Our starting design is a 122-residue nanobody, modelled against a Bacillales protein containing the DNA-binding domain of a methylated-DNA-[protein]-cysteine S-methyltransferase.

Here is the target: MTPFTERVIQLIQNIPEGKVATYGQIASLAGSPRAARQVVRILHSMSKKYQLPWHRVINAQGKIGLKDEQSYYEQLMRLEAEGIAFGQHDWIDLEIFQWKTDKDRC

And here is the nanobody: QVQLVESGGGLVQPGGSLRLSCAASGFTVSSYLMTWVRQAPGKGPEWIADIFPWGFIDWDDSTKGRFTISRDNAKNTLYLQMTSLKPEDTALYYCTALDMSFPNLGDQDEYRGPGTQVTVSS

Structure prediction before any mutation:
């Protein structure tokens, strides 16, 4: 496992309940700001093994990025259960719900 | 029933241009994370660029400015426009499609075409 992958796993595991992070935010915090694709791949391959809170990762538009209807609904339900409020068209206000760190929030 | 078929490769002189196409069937390109990758002989795969379902594009700095990723949703086709080609760009170029569903069961949700050969030589 690469050091970048280890950092991504740890970052995702540390997203607080009731907060979200963006794919780009995780990539940047892990040291490779243009590696959002790799964050998606890590979520795809490692979420089951490491029991990652994959539902807490969304896109920079404040939207659930999953396109499969079943996965979309599951993510929505998990976020609602954690207290995430959805606006029109299932929009999440990143000003309120984005995980705040000492670094970039993108 | 998902299928990706690349085309547009060939032999080209240094400084030349090519436009690669990746025709998709069995899914809509705008619903998947679409990526261009290349692999030169004896090397591992090298990521070039991707386009997310919501339109965000990310790319590798080494080809930025020479290569442009795009998609045409009406034709269900991904494109890679290549200019100022160098011998170092010689590789098999292929597209991938990653299903944006989680939790997912693994590698079978990422699809790859057979690729199209680009050879840059005098």
């Amino acid at each position: 496992m690469t050091p970048f992958t280890e950092r991504v796993i740890q970052l995702i595991q540390n997203i607080p309940e009731g907060k979200v992070a963006t794919y780009g935010q995780i990539a940047s915090l892990a040291g490779s700001p243009r590696a959002a694709r790799q964050v998606v791949r890590i979520l795809h391959s490692m979420s089951k093994k490491y029991q990652l809170p994959w539902h807490r990762v969304i896109n920079a538009q404040g939207k659930i990025g999953l396109k499969d209807e079943q996965s979309y609904y599951e993510q929505l339900m998990r976020l609602e259960a954690e207290g995430i409020a959805f606006g029109q068209h299932d929009w999440i206000d990143l000003e309120i719900f984005q995980w705040k760190t000492d670094k970039d929030r993108c | 029933q998902v299928q990706l078929v690349e085309s547009g490769g060939g032999l080209v002189q240094p400084g030349g241009s090519l436009r690669l196409s990746c025709a998709a069937s069995g899914f809509t390109v705008s619903s998947y994370l679409m990526t261009w990758v290349r692999q030169a002989p004896g090397k591992g795969p090298e990521w070039i660029a991707d386009i997310f379902p919501w339109g965000f594009i990310d790319w590798d700095d080494s080809t930025k400015g020479r290569f442009t990723i795009s998609r045409d949703n009406a034709k269900n086709t991904l494109y890679l426009q290549m200019t100022s080609l160098k011998p170092e760009d010689t590789a098999l170029y292929y597209c991938t499609a990653l299903d944006m569903s989680f939790p997912n069961l693994g590698d079978q949700d990422e699809y790859r075409g057979p690729g199209t050969q680009v050879t840059v030589s005098s």

Numbering runs sequentially along each chain, with no antibody scheme. Nothing here is measured: the structures are predictions, and each effect comes from comparing computed assessments of their interfaces.

Let's see how it sits. The binder's D61, D50 and E110 form salt bridges with three target arginines, R34, R37 and R41 respectively. Its L33, L98 and M100 gather around the target's V40. From CDR2, F52 lies against target A36 and R37, and W54 against a patch around target Y23. CDR3 reaches across to the target's H44, S71 and W54. Notice that both chains have a W54.

We compare each trial with the baseline, the best design up to that point.

## Trial 1: D109->H

We begin in CDR3 with D109->H, replacing an aspartate that rests against the target's H44. Predicted affinity increases, and H109 joins the baseline. The histidine keeps the same partner, while the binder's W47 gains contact with target R34. Perhaps a ring lies against H44 more comfortably than a carboxylate, which is costly to shield from water.

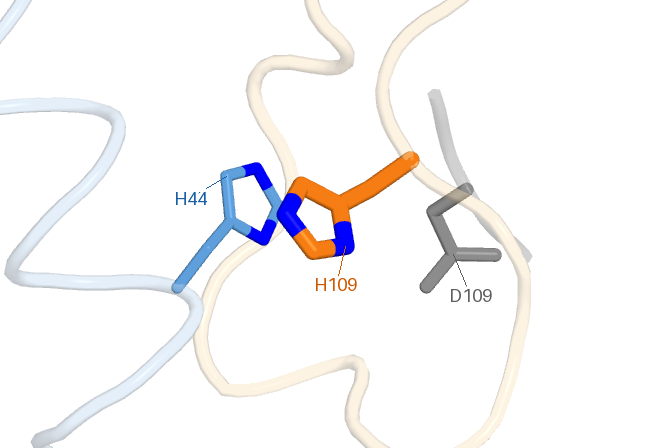
D109->H beside target H44, with the old side chain gray, the new one orange and the target residue blue. Dashes in these pictures mark polar contacts in a single prediction; the description keeps to bonds found in a majority of the models.

## Trial 2: E110->W

Next door, E110->W replaces the glutamate that forms a salt bridge with target R41. The substitution is predicted to be harmful, so we keep E110. Tryptophan only grazes R41, and the binder's W47 loses target R34. The missing charge pair probably outweighs a new hydrogen bond from binder N104 to target S71.

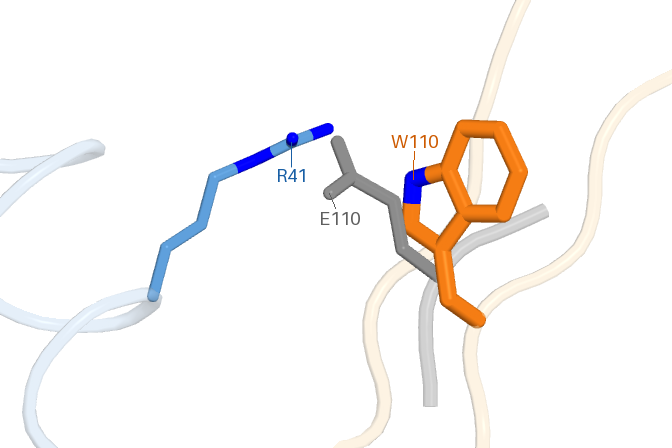
E110->W, shown with target R41.

## Trial 3: F102->M

Now consider F102->M in CDR3. The phenylalanine touches the target's Y23, V40, L43, H44, W54 and L66, with a backbone hydrogen bond to S71. This variant is expected to be a much stronger binder, and it becomes the baseline.

Methionine retains target W54 and the S71 bond, but trades the other partners for Q70 and E74. Nearby, binder M100 gains contact with target K67 and a backbone hydrogen bond with D68, and binder P103 meets target S47. A flexible side chain may let the whole loop settle better than a rigid ring does.

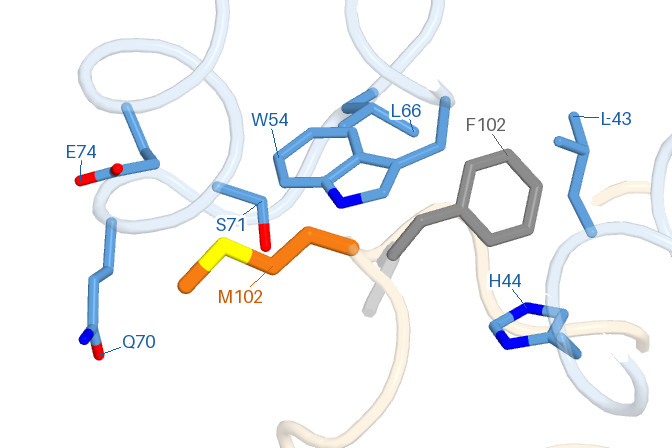
F102->M among target L43, H44, W54, L66, Q70, S71 and E74.

## Trial 4: M100->L

M100->L alters a CDR3 residue that touches target V40 and K67 and pairs its backbone with those of K67 and D68. Predicted affinity decreases sharply, and M100 stays. The nanobody can no longer be placed reliably, so we have no new contacts to read. Since leucine is also hydrophobic, its shorter, branched shape is a plausible cause.

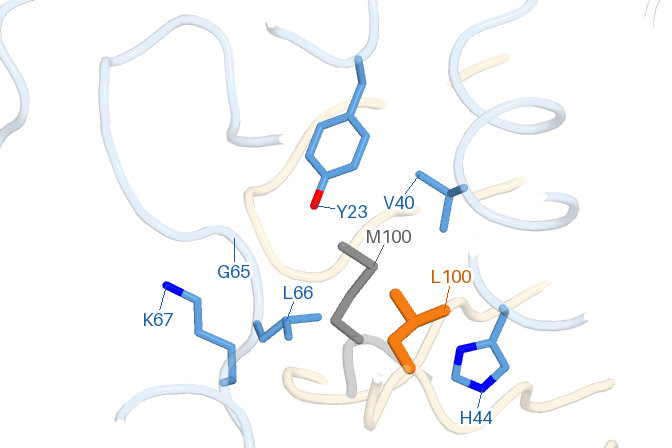
M100->L with target Y23, V40, H44, G65, L66 and K67.

## Trial 5: M102->T

With M102->T we replace the methionine lying against the target's W54, Q70, S71 and E74. This is predicted to diminish binding greatly, so the baseline stands. Threonine touches only target D68, and the loop's contacts shift: binder M100 loses its backbone bond with D68, which S101 takes up. Taken with phenylalanine, this suggests that the position needs both reach and flexibility.

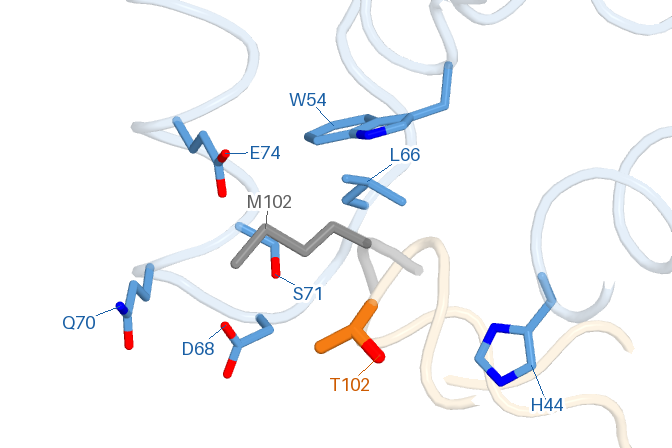
M102->T with target H44, W54, L66, D68, Q70, S71 and E74.

## Trial 6: S31->W

Over in CDR1, S31->W replaces a serine that touches target K67. We expect a far weaker binder, and S31 remains. Tryptophan still touches K67, but binder M100 loses its contact there and its backbone bonds with target K67 and D68. The bulky ring seems to disturb the way CDR3 meets that target loop.

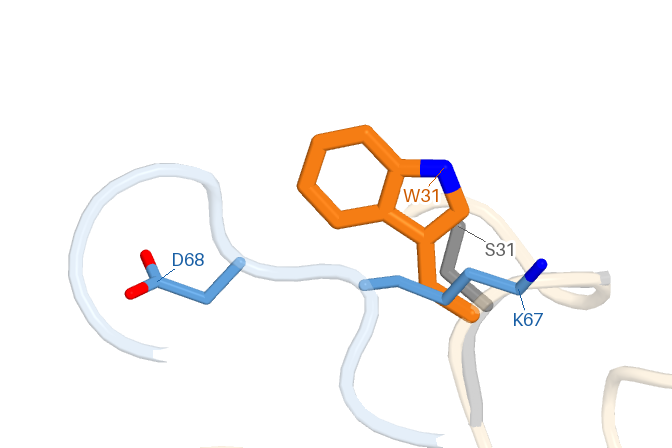
S31->W beside target K67 and D68.

## Trial 7: L98->Y

L98->Y changes a CDR3 leucine nestled against V40, R41 and H44 on a target helix. The substitution is predicted to be very harmful and is set aside. Tyrosine keeps those partners, yet binder L33 loses target V40, and binder M100 loses its contact and backbone bond with target K67. The larger ring probably fits at its neighbours' expense.

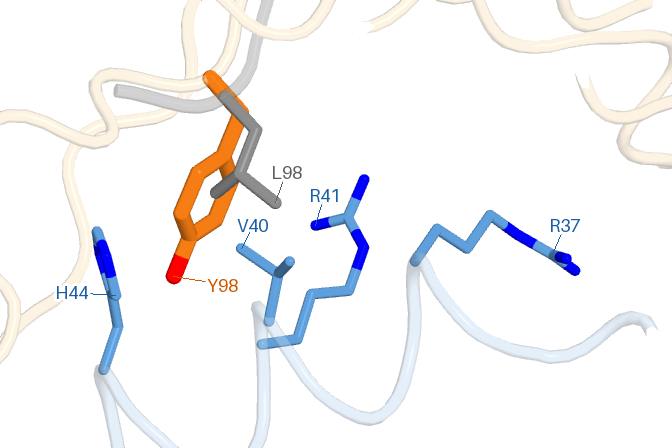
L98->Y with target R37, V40, R41 and H44.

## Trial 8: D50->Q

In CDR2, D50->Q replaces the aspartate that lies against target R37 and forms a salt bridge with it. Predicted affinity decreases steeply, so we retain D50. The nanobody adopts a different pose, in which glutamine merely brushes the target's T101 and D102. That suggests the charge pair helps set the orientation of the whole binder.

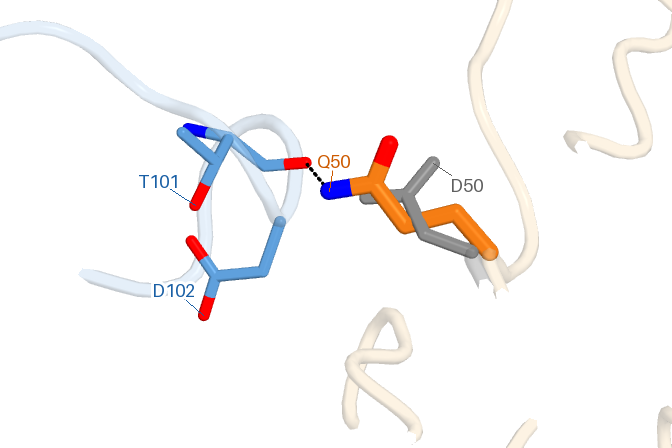
D50->Q near target T101 and D102, with the old binder laid onto the new pose.

## Trial 9: L98->D

L98->D returns us to the leucine beside target V40, R41 and H44. This variant is expected to be a much weaker binder, and leucine stays. Aspartate hydrogen-bonds to H44 but gives up the close fit along the helix. The binder's D99 and M100 also lose backbone bonds with target H44 and D68, respectively. With tyrosine in mind, we can infer that this spot suits a medium-sized hydrophobic residue.

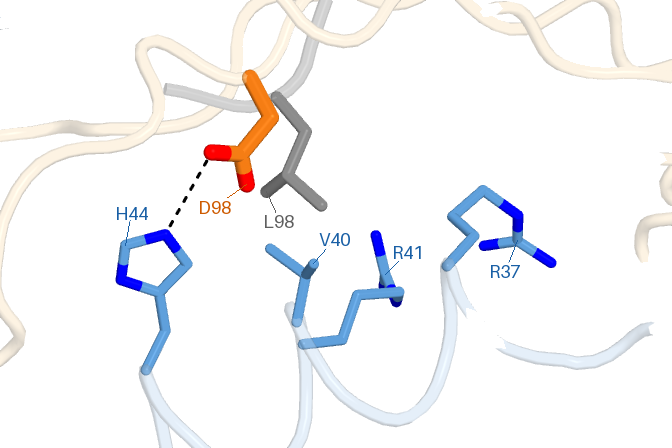
L98->D with target R37, V40, R41 and H44.

## Trial 10: D99->E

D99->E lengthens a CDR3 residue whose backbone hydrogen-bonds to target H44. The substitution is predicted to boost binding, and we carry it forward. The backbone bond persists, and binder M100 gains contact with target L66. Glutamate also comes near the target's D68, normally an unfavourable meeting of like charges. A small adjustment of the loop may compensate, but the contacts don't fully explain the gain.

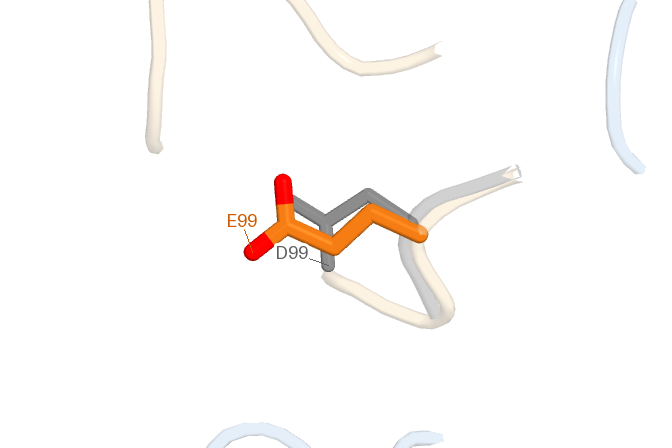
D99->E, with no target residue close enough to be drawn.

## Trial 11: W59->S

W59->S removes a large CDR2 ring that only skims target R34. It is predicted to be harmless but brings no clear benefit, so the baseline keeps W59. Serine is just as marginal a neighbour of R34, suggesting that this position contributes little to the interface.

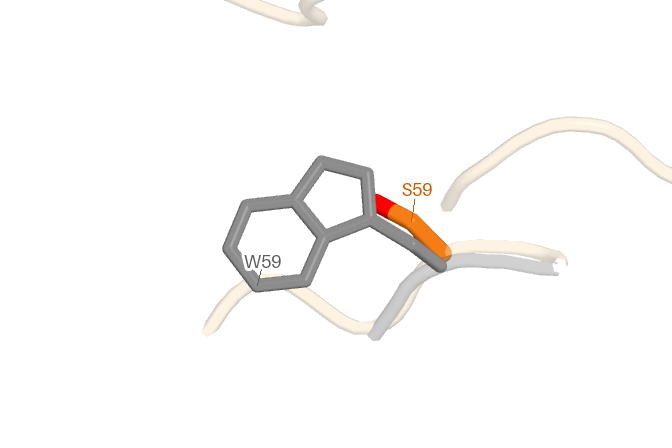
W59->S, with no target residue near enough to show.

## Trial 12: D58->N

Beside it, D58->N neutralizes an aspartate that leans on target R34. Predicted affinity is essentially unchanged, and D58 stays. Asparagine makes the same contact. Unlike D50, this aspartate has no modelled salt bridge, which may be why its charge is dispensable.

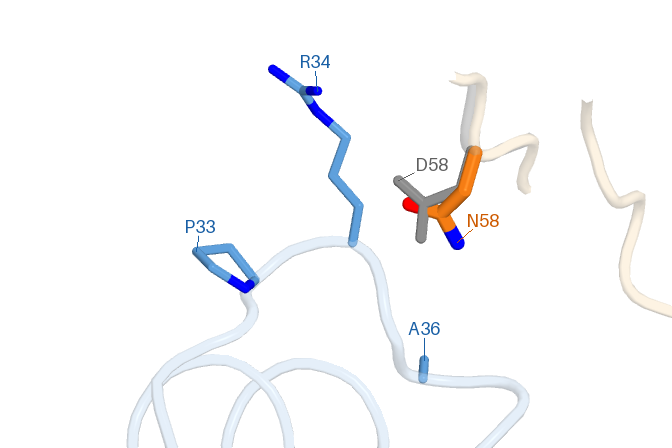
D58->N with target P33, R34 and A36.

## Trial 13: W54->Y

W54->Y changes the binder's CDR2 tryptophan that spans target Y23, N59, Q61 and G65. This is predicted to diminish binding severely, so we keep tryptophan. Tyrosine touches only target G65 and K67, while binder F52 and D58 lose target A36 and R34, respectively. The smaller ring apparently cannot cover the same patch or hold the rest of CDR2 in place.

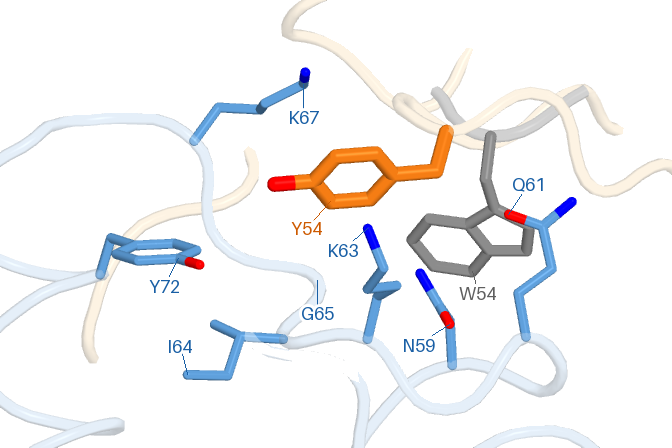
Binder W54->Y with target N59, Q61, K63, I64, G65, K67 and Y72.

## Trial 14: M100->D

Next is M100->D. In the current baseline, this methionine touches target Y23, V40, L66 and K67, with backbone bonds to K67 and D68. Predicted affinity decreases greatly, and the substitution is dropped. No dependable arrangement of the complex emerges. A short, charged side chain presumably lacks both the reach and the hydrophobic surface this site favours.

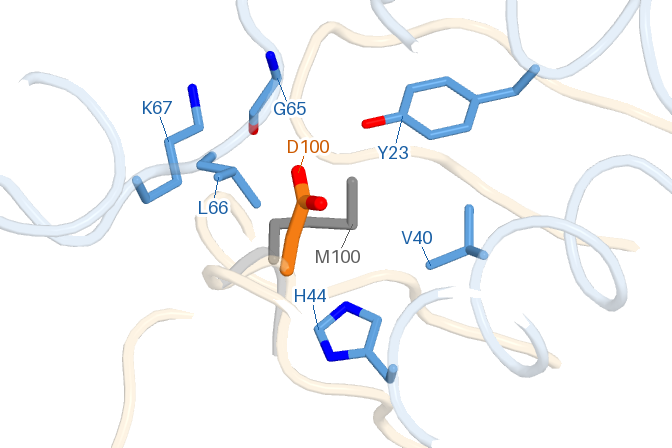
M100->D among target Y23, V40, H44, G65, L66 and K67.

## Trial 15: F52->V

F52->V replaces the CDR2 phenylalanine resting on target A36. The variant is expected to be a far weaker binder, so F52 remains. Its position on the target is too uncertain to interpret. The ring may fill space and brace CDR2 in a way valine cannot, though the A36 contact alone hardly explains so large an effect.

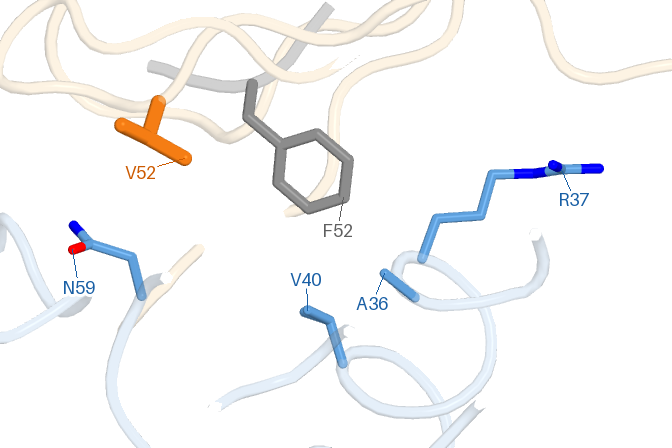
F52->V with target A36, R37, V40 and N59.

## Trial 16: M100->L

Now we see M100->L with E99 present, where methionine meets target Y23, V40, L66 and K67 and bonds to the K67 and D68 backbone. The substitution is predicted to be very harmful here too, and the baseline holds. This time we can read the contacts: leucine keeps V40, L66 and the K67 backbone bond, but loses Y23, the snug fit against K67 and the D68 bond. Methionine's long, unbranched shape again seems to matter.

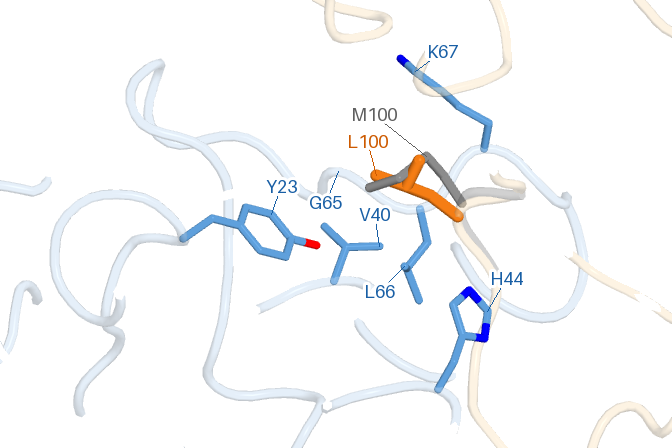
M100->L surrounded by target Y23, V40, H44, G65, L66 and K67.

## Trial 17: L33->D

In CDR1, L33->D replaces a leucine lying against target R37 and V40. Predicted affinity decreases by a wide margin, and we keep L33. The prediction settles on no trustworthy placement. Despite the nearby arginine, aspartate probably removes a hydrophobic contact and buries a charge beside V40.

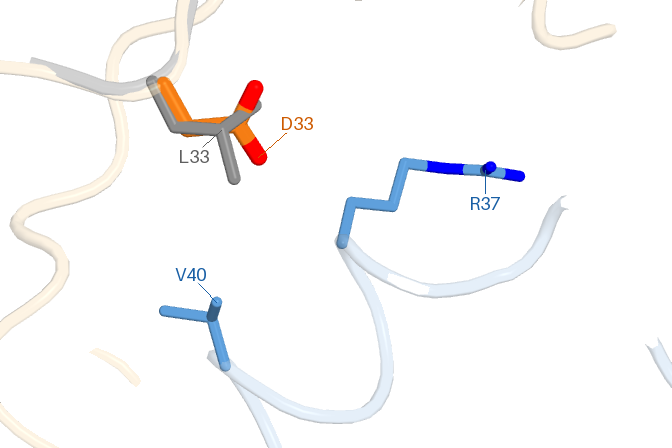
L33->D with target R37 and V40, the variant laid onto the earlier design's pose.

## What this target wants

Our best design overall is D99->E/F102->M/D109->H. It has a confidently modelled interface and is expected to be a much stronger binder than the start.

Here is its sequence: QVQLVESGGGLVQPGGSLRLSCAASGFTVSSYLMTWVRQAPGKGPEWIADIFPWGFIDWDDSTKGRFTISRDNAKNTLYLQMTSLKPEDTALYYCTALEMSMPNLGDQHEYRGPGTQVTVSS

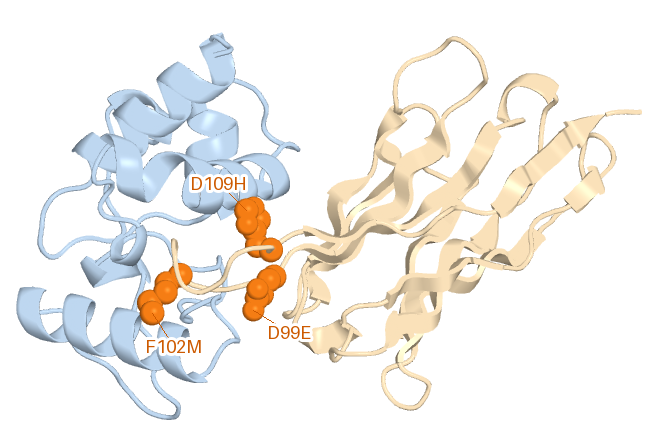
The whole final complex, with the target pale blue, the binder pale orange and the side chains of D99->E/F102->M/D109->H as orange spheres.

So what do the predictions favour? Around the target's V40, they favour closely fitted hydrophobic side chains: leucines at binder positions 33 and 98, and methionine at 100, whose backbone pairs with target K67 and D68. A long, flexible methionine at 102, reaching target W54, Q70, S71 and E74, gives the largest predicted gain. Beside target H44, histidine at 109 and glutamate at 99 are each preferred to aspartate.

In CDR2, the predictions favour the large aromatic rings of F52 and W54. They also favour acids at binder positions 50 and 110, paired with target R37 and R41, while positions 58 and 59 tolerate the substitutions tried.

What they advise against is adding bulk at binder positions 31 or 98, shortening the side chains at 52, 54, 100 or 102, breaking those salt bridges, or placing an acid in the hydrophobic cluster around target V40, even with an arginine close by.